# Mutations in a minibinder against an Algoriphagus four-helix bundle protein

The target is a four-helix bundle protein from Algoriphagus.

Target sequence: MKEQLKLRCKVFALSVIEMTEGLARKNATFPICNQIIRSSTSIGANYRAALRARSKAEFLSKLGIVEEEADETLYWLELIKDSGLGEASVIDPIWKECNELLSIFIATIKTSKENQKSSRNPINKSNT

Starting binder sequence: SDDDDDDEEEMRIFLDEGADRVADLIAEGLSGAILQIRAYYKVLNEDNKKKLIALILEKLRERQ

Here is the predicted structure of the unmutated complex.
Amino acid sequence: MKEQLKLRCKVFALSVIEMTEGLARKNATFPICNQIIRSSTSIGANYRAALRARSKAEFLSKLGIVEEEADETLYWLELIKDSGLGEASVIDPIWKECNELLSIFIATIKTSKENQKSSRNPINKSNT
Amino acid sequence: SDDDDDDEEEMRIFLDEGADRVADLIAEGLSGAILQIRAYYKVLNEDNKKKLIALILEKLRERQ
């Protein structure tokens, strides 16, 4: 799961980078491209950092950043489509994949927080 | 467990899930499928590119 998700985030970032090469060249294109390239590549970069975390708190902090960057990337994709810079047939699949990644990270954060609550009292519980 | 076996299973799942996503895009008539295939190609070796394409074709047949 962890290795396939890292690779999935990398493929996602590469698809965004390639998509930006096909956008209409208008005054808004480059500022928006700078934003979406930063946010989309940060998803994978911060997920890798989360996997290297030395504590649960650091792990959750890094995943929180991943969630924020995925949500920000959804917004840039919406702007690219609604402004006419990119075609819906190209943007919509990328938006859908980003939204699926966001859902995975939200679920991972929720599960990790639930496990953290359970582990707060390891001394007082006996598990077989 | 053997790290090589775990890596092979992780790649198998990755290709299967990727092929599903691409097959869905193709079945929906979305032009973005080619962009996605190219993105996958950038992270795959030649053997896994062939596996991806074979899986995409299989999943398209399943959707008929």

All structures and binding effects here are model predictions, and experiments might show otherwise.

## S31K/G32A/K50R

Binder loop residue Ser31 and the backbone of Gly32, in helix 2, hydrogen-bond to target Ser89, while Lys50 in helix 3 has no steady target contact. Mutating all three is predicted to impair binding greatly. The variant cannot be placed reliably on the target, leaving the cause unclear, and the starting design stays.

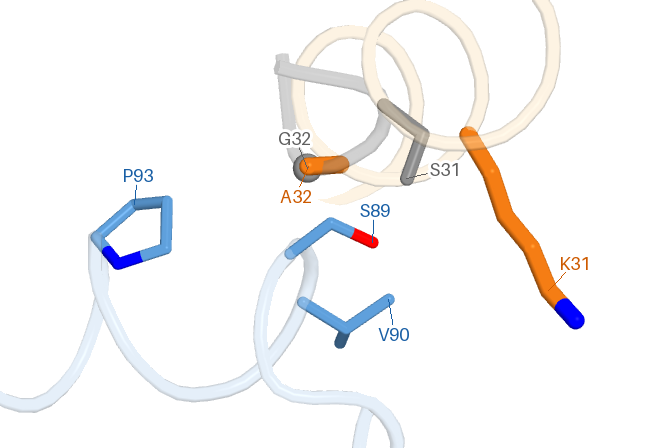
S31K and G32A near target Ser89, Val90 and Pro93, with old side chains gray, new ones orange and target residues blue. Throughout, dashed lines are the polar contacts of just the one model drawn; some don't hold up in repeat predictions, and the text doesn't count them.

## E17Q/Q36L/Y40H

Binder Glu17 in helix 1 grazes target Gln4 and Arg8. In helix 2, Gln36 grazes target Ser15 and Ile94, and Tyr40 rests on target Val11. The combination is predicted to impair binding and is dropped. No dependable complex emerges to show which mutation is responsible.

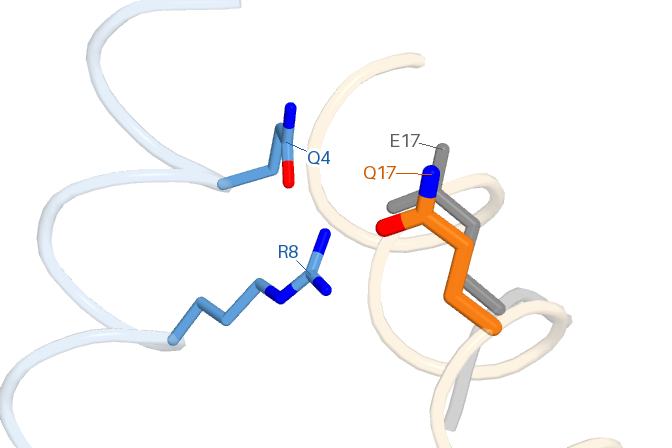
E17Q beside target Gln4 and Arg8.

## G32A/Q36L

This variant adds a methyl group at Gly32, the backbone partner of target Ser89, and makes the lightly engaged Gln36 nonpolar. It is predicted to improve binding and becomes the best design so far. Ala32 lies against target Pro93, and Leu36 brushes target Val11. Binder Glu17 gains a hydrogen bond to target Gln4, while Ser31 loses its bond to target Ser89. Added nonpolar contact may explain the gain, though neither mutation is isolated.

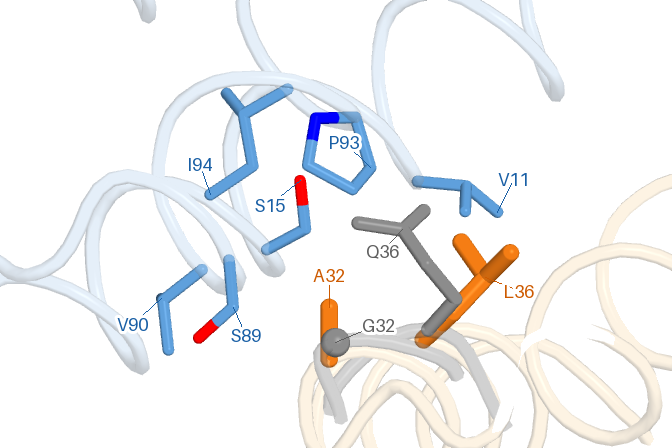
G32A and Q36L with target Val11, Ser15, Ser89 and Pro93.

## R21H/L35N

Binder Arg21 in helix 1 lies against target Glu97, near the like-charged target Arg8, and Leu35 in helix 2 covers target Glu18 and Met19. Their replacement is predicted to impair binding severely and is rejected. The resulting geometry is uncertain, but a small, polar asparagine is plausibly a poor substitute for leucine's packing.

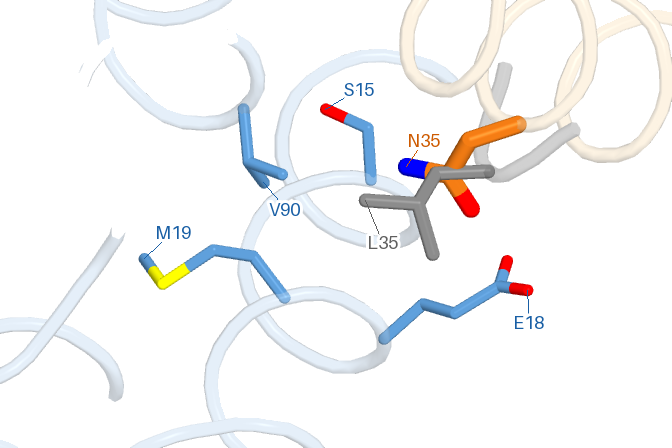
L35N near target Ser15, Glu18, Met19 and Val90.

## E10K/R21K

Lysines replace binder Arg21, beside target Glu97, and Glu10 in helix 1, which hydrogen-bonds to the backbone of target Met1, Glu3 and Gln4. Predicted binding is essentially unchanged, and the variant is not adopted. Lys10 touches target Glu3 and Gln4 without those bonds, and binder Ile13, Phe14 and Glu17 lose contacts with Gln4. Lys21 forms salt bridges with target Glu97 and Glu100, which may offset the losses.

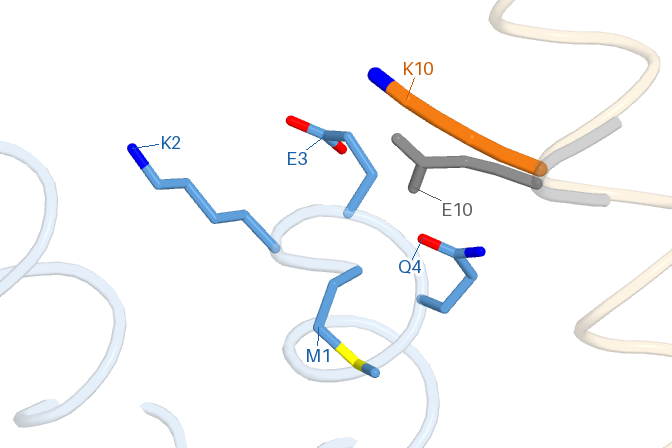
E10K beside target Met1 through Gln4.

## S31W/L35V

Binder Ser31, in slight contact with target Val90, becomes a bulky tryptophan, and Leu35, over target Glu18 and Met19, shortens to valine. The pair is predicted to impair binding strongly and is discarded. With no trustworthy placement, lost reach at position 35 and crowding in the loop remain conjectures.

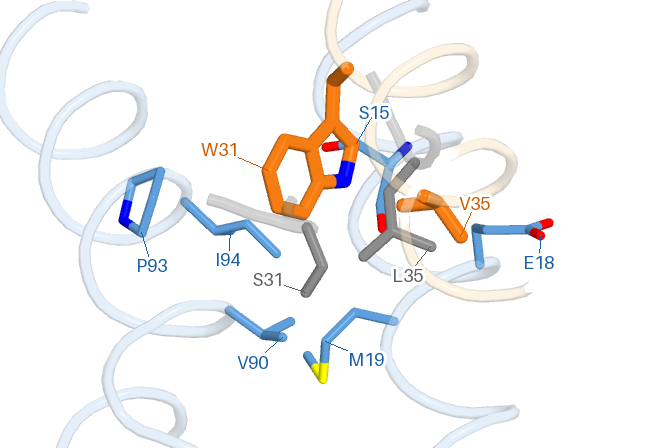
L35V and S31W laid onto the earlier design's pose, near target Glu18, Met19, Val90 and Pro93.

## I13F/L25A/Y40F

Binder Ile13 and Leu25 in helix 1 meet target Gln4 and Pro93, respectively, and Tyr40 meets target Val11. Enlarging the first, trimming the second and removing the tyrosine hydroxyl is predicted to impair binding greatly. The complex is too uncertain to reveal why, and none of the mutations is kept.

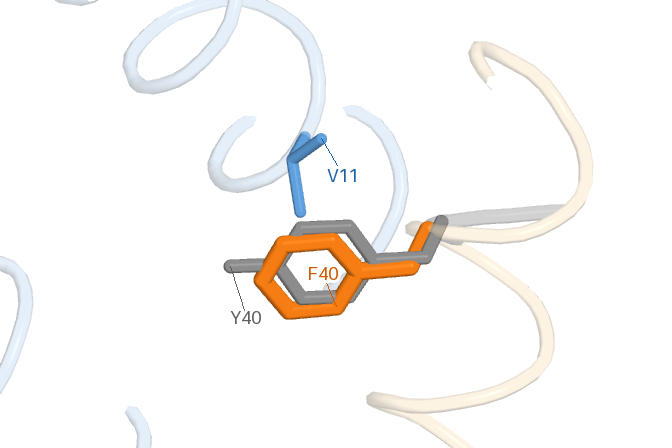
Y40F next to target Val11.

## E10L/L30A

Binder Glu10 bonds to the target's N-terminal backbone, and loop residue Leu30 leans on target Ser89. This variant is predicted to impair binding and is set aside. Leu10 and Ala30 make only faint contacts. Binder Ala32 gains contact with target Val90, but Glu17 loses its bond to target Gln4. Leucine's side chain cannot accept hydrogen bonds, which probably contributes.

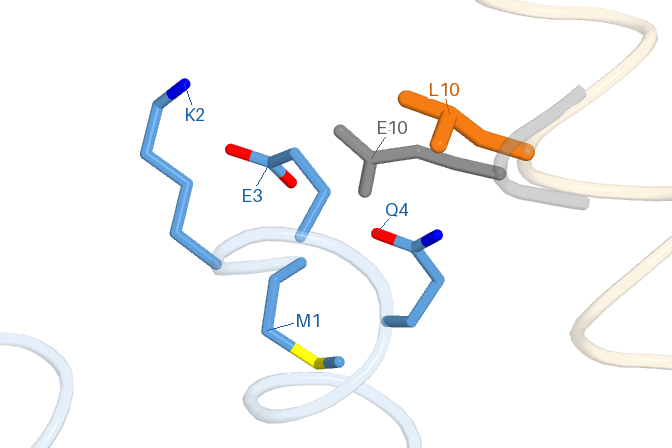
E10L beside target Met1 through Gln4.

## L25I/L36K/Y40V

Binder Leu25 contacts target Pro93, while Tyr40 and, marginally, Leu36 contact target Val11. Together the mutations are predicted to impair binding severely, so the best design so far stands. No reliable arrangement is found, although a new charge and a lost aromatic ring would plausibly suit the nonpolar Val11 poorly.

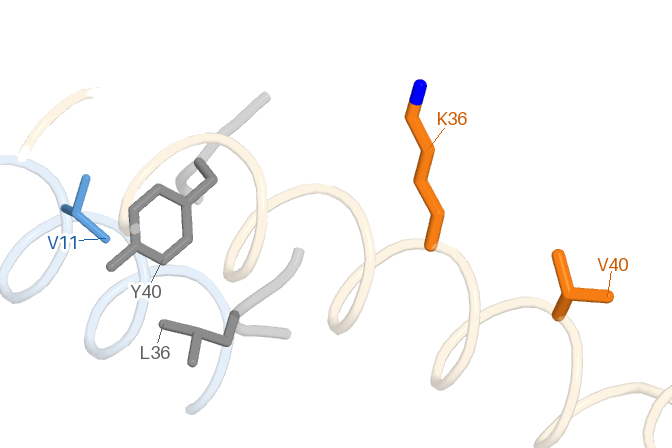
Y40V and L36K laid onto the earlier design's pose, beside target Val11.

## E17Q/S31K/I34P

Binder Glu17 hydrogen-bonds to target Gln4, Ser31 skims target Val90, and Ile34 in helix 2 has no lasting target contact. The variant is predicted to improve binding greatly, and all three mutations are carried forward.

Lys31 forms a salt bridge with target Glu87 and lies against target Ser89, bonding to it through the backbone. Binder Ala32 gains contact with target Val90, Gln17 grazes target Gln4 and Arg8, and Pro34 stays off the target. The loop contacts probably help, and proline may steady the first turn of helix 2. S31K was also in the rejected S31K/G32A/K50R variant, so the accompanying residues appear to matter.

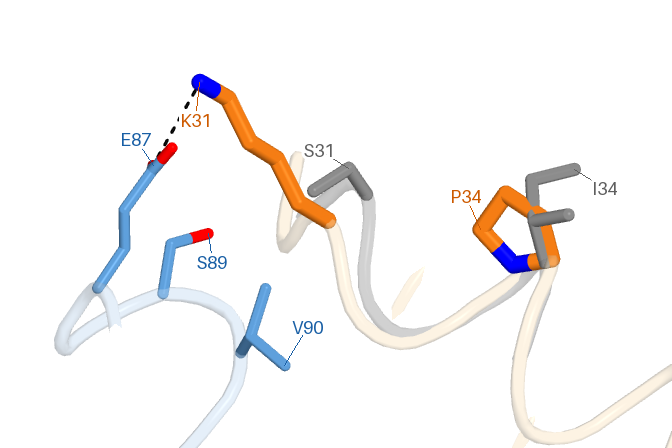
S31K and I34P with target Glu87, Ser89 and Val90.

## R21Q/L35F

Binder Arg21 now forms a salt bridge with target Glu97, and Leu35 sits against target Ser15, Glu18 and Met19. Changing both is predicted to impair binding sharply, and neither change is kept. Gln21 offers Glu97 only a hydrogen bond, Phe35 shifts to target Glu18 and Val90, and Lys31 loses its backbone bond to target Ser89. Lost charge pairing and an oversized ring may both contribute.

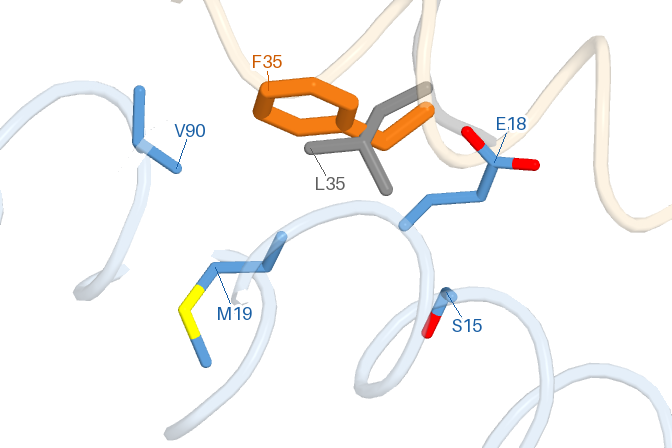
L35F among target Ser15, Glu18, Met19 and Val90.

## E10L/L30F

Binder Glu10 bonds to the target backbone from Met1 to Gln4, and Leu30 rests on target Ser89 and Pro93. The pair is predicted to impair binding and is dropped. Phe30 keeps the same partners, whereas Leu10 touches target Glu3 and Gln4 without hydrogen bonds, and binder Phe14 loses contact with target Arg8. The missing glutamate bonds are again a likely cost.

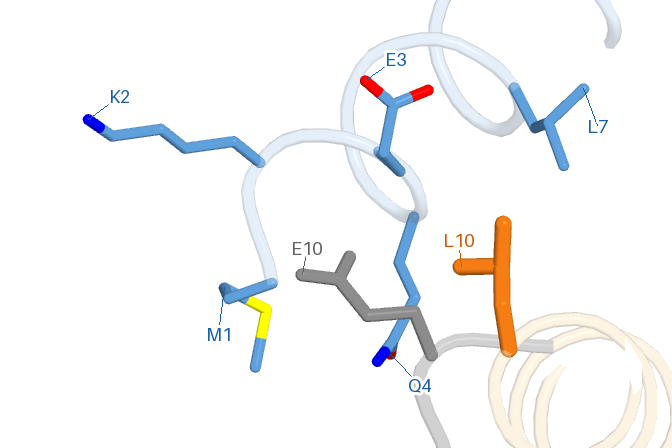
E10L with target Met1 through Gln4 and Leu7.

## L25A/L30K

Both binder leucines contact target Pro93, and Leu30 also meets target Ser89. Replacing them is predicted to improve binding, giving a new best design so far. Ala25 hardly reaches Pro93, but Lys30 preserves leucine's contacts and adds a salt bridge to target Asp92. Binder Asp24 pairs with target Lys96, and Lys31 gains a bond between its backbone and that of target Ser89. The new charge pairs probably outweigh the reduced packing.

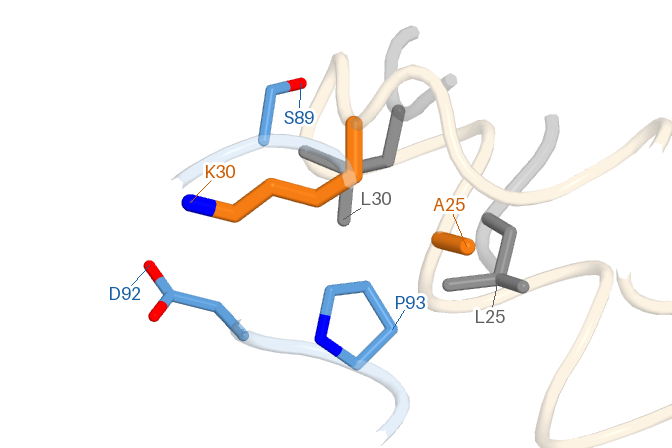
L30K and L25A near target Ser89, Asp92 and Pro93.

## R21N/L35P/A39M

Binder Arg21 pairs with target Glu97 and Glu100. In helix 2, Leu35 nestles among target Ser15, Glu18, Met19 and Ile94, and Ala39 faces target Leu14 and Ser15. This variant is predicted to impair binding greatly and is rejected. Its placement is unresolved, but asparagine removes a charge, proline may distort the helix, and methionine may not fit.

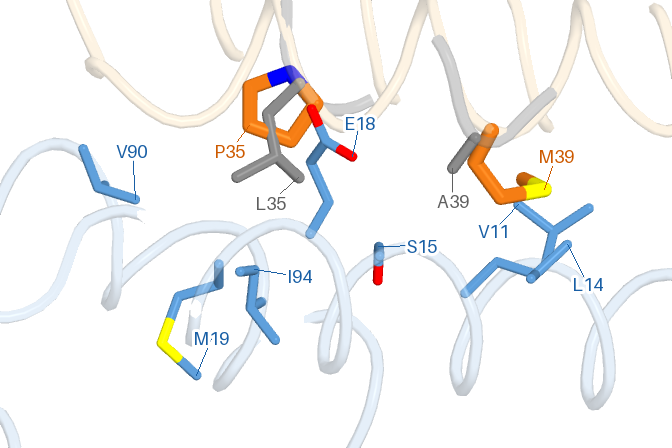
L35P and A39M laid onto the earlier design's pose, near target Leu14, Ser15, Glu18 and Met19.

## V22I/Y40H

Binder Val22 in helix 1 has no stable target contact, while Tyr40 covers target Val11. The mutations are predicted to impair binding and are not retained. Ile22 remains off the target and His40 still meets Val11, so the contacts do not explain the result.

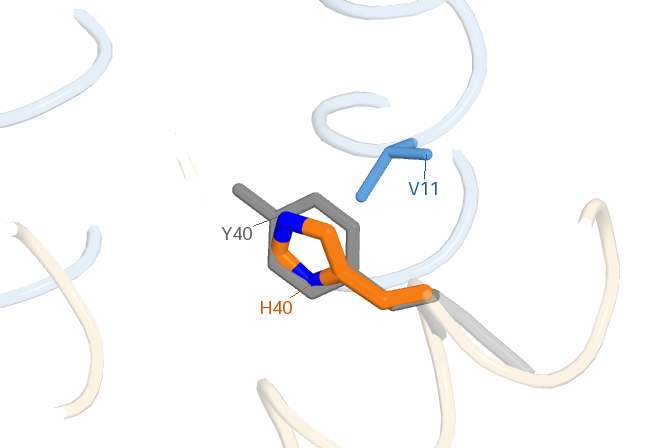
Y40H next to target Val11.

## K31N/A32L

Binder Lys31 engages target Glu87 and Ser89, and Ala32 fits against target Val90 and Pro93. The pair is predicted to impair binding strongly and is discarded. Asn31 merely brushes Val90, Leu32 extends to target Ile94, and binder Asp24 loses its salt bridge to target Lys96. The extra nonpolar contact apparently cannot replace the lost polar interactions.

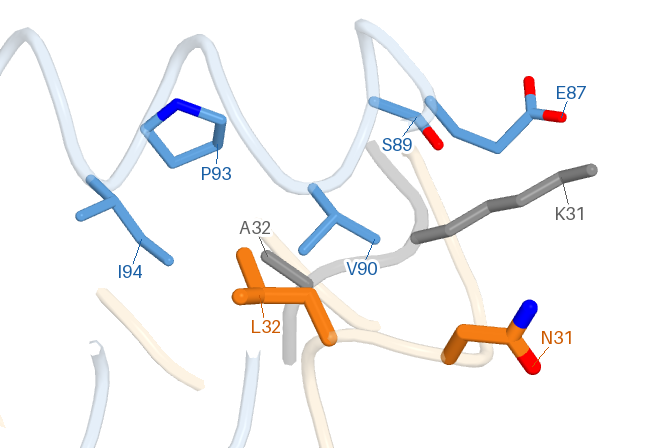
A32L and K31N with target Glu87, Ser89, Val90, Pro93 and Ile94.

## D24N/K30L

Binder Asp24 and Lys30 form salt bridges with target Lys96 and Asp92, respectively. Neutralizing both is predicted to impair binding, so the charged residues stay. Asn24 has no persistent target contact, and Leu30 retains only target Pro93, suggesting that one or both bridges matter.

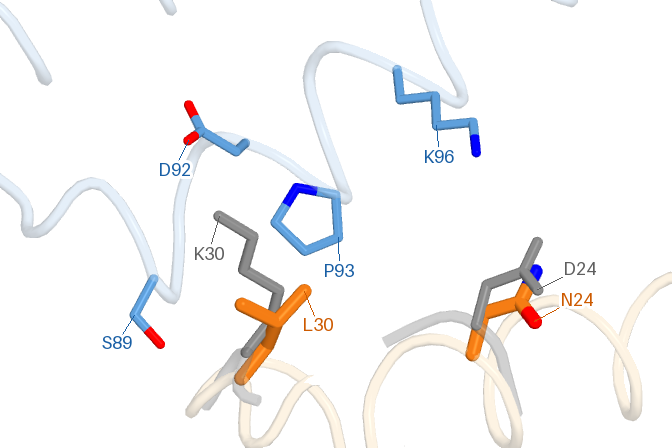
K30L and D24N near target Ser89, Asp92, Pro93 and Lys96.

## The final design: E17Q/L25A/L30K/S31K/G32A/I34P/Q36L

The best design overall carries these seven mutations, which together are predicted to improve binding greatly over the start.

Final binder sequence: SDDDDDDEEEMRIFLDQGADRVADAIAEGKKAAPLLIRAYYKVLNEDNKKKLIALILEKLRERQ

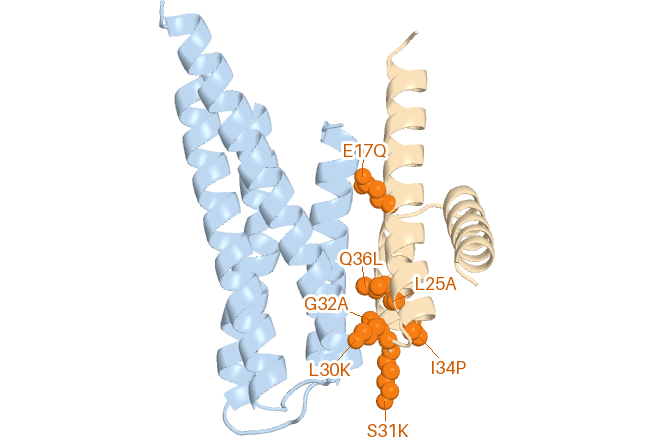
The final complex, with the target pale blue, the binder pale orange and side chains that differ from the start as orange spheres.

On binder helix 1, the predictions favor a hydrogen-bond acceptor, Glu10, at the target's N-terminal backbone, a long positive side chain at 21 facing target Glu97 and Glu100, and an acid at 24 facing target Lys96. In the loop, they favor lysines at 30 and 31, which lie against target Ser89 and reach target Asp92 and Glu87. On helix 2, they favor a small Ala32 against target Val90 and Pro93, an aliphatic Leu35 against target Glu18 and Met19, and an aromatic Tyr40 over target Val11.

Several untested binder residues complete the modelled interface: Phe14 and Val43 add nonpolar contact around target Val11, and Arg38 and Lys42 pair with target Glu18.

The predictions disfavor leucine at binder position 10, neutral residues at 21, removal of the loop's charges, and every replacement tried for Leu35 or Tyr40. Because all variants combine mutations, these single-position preferences remain inferences.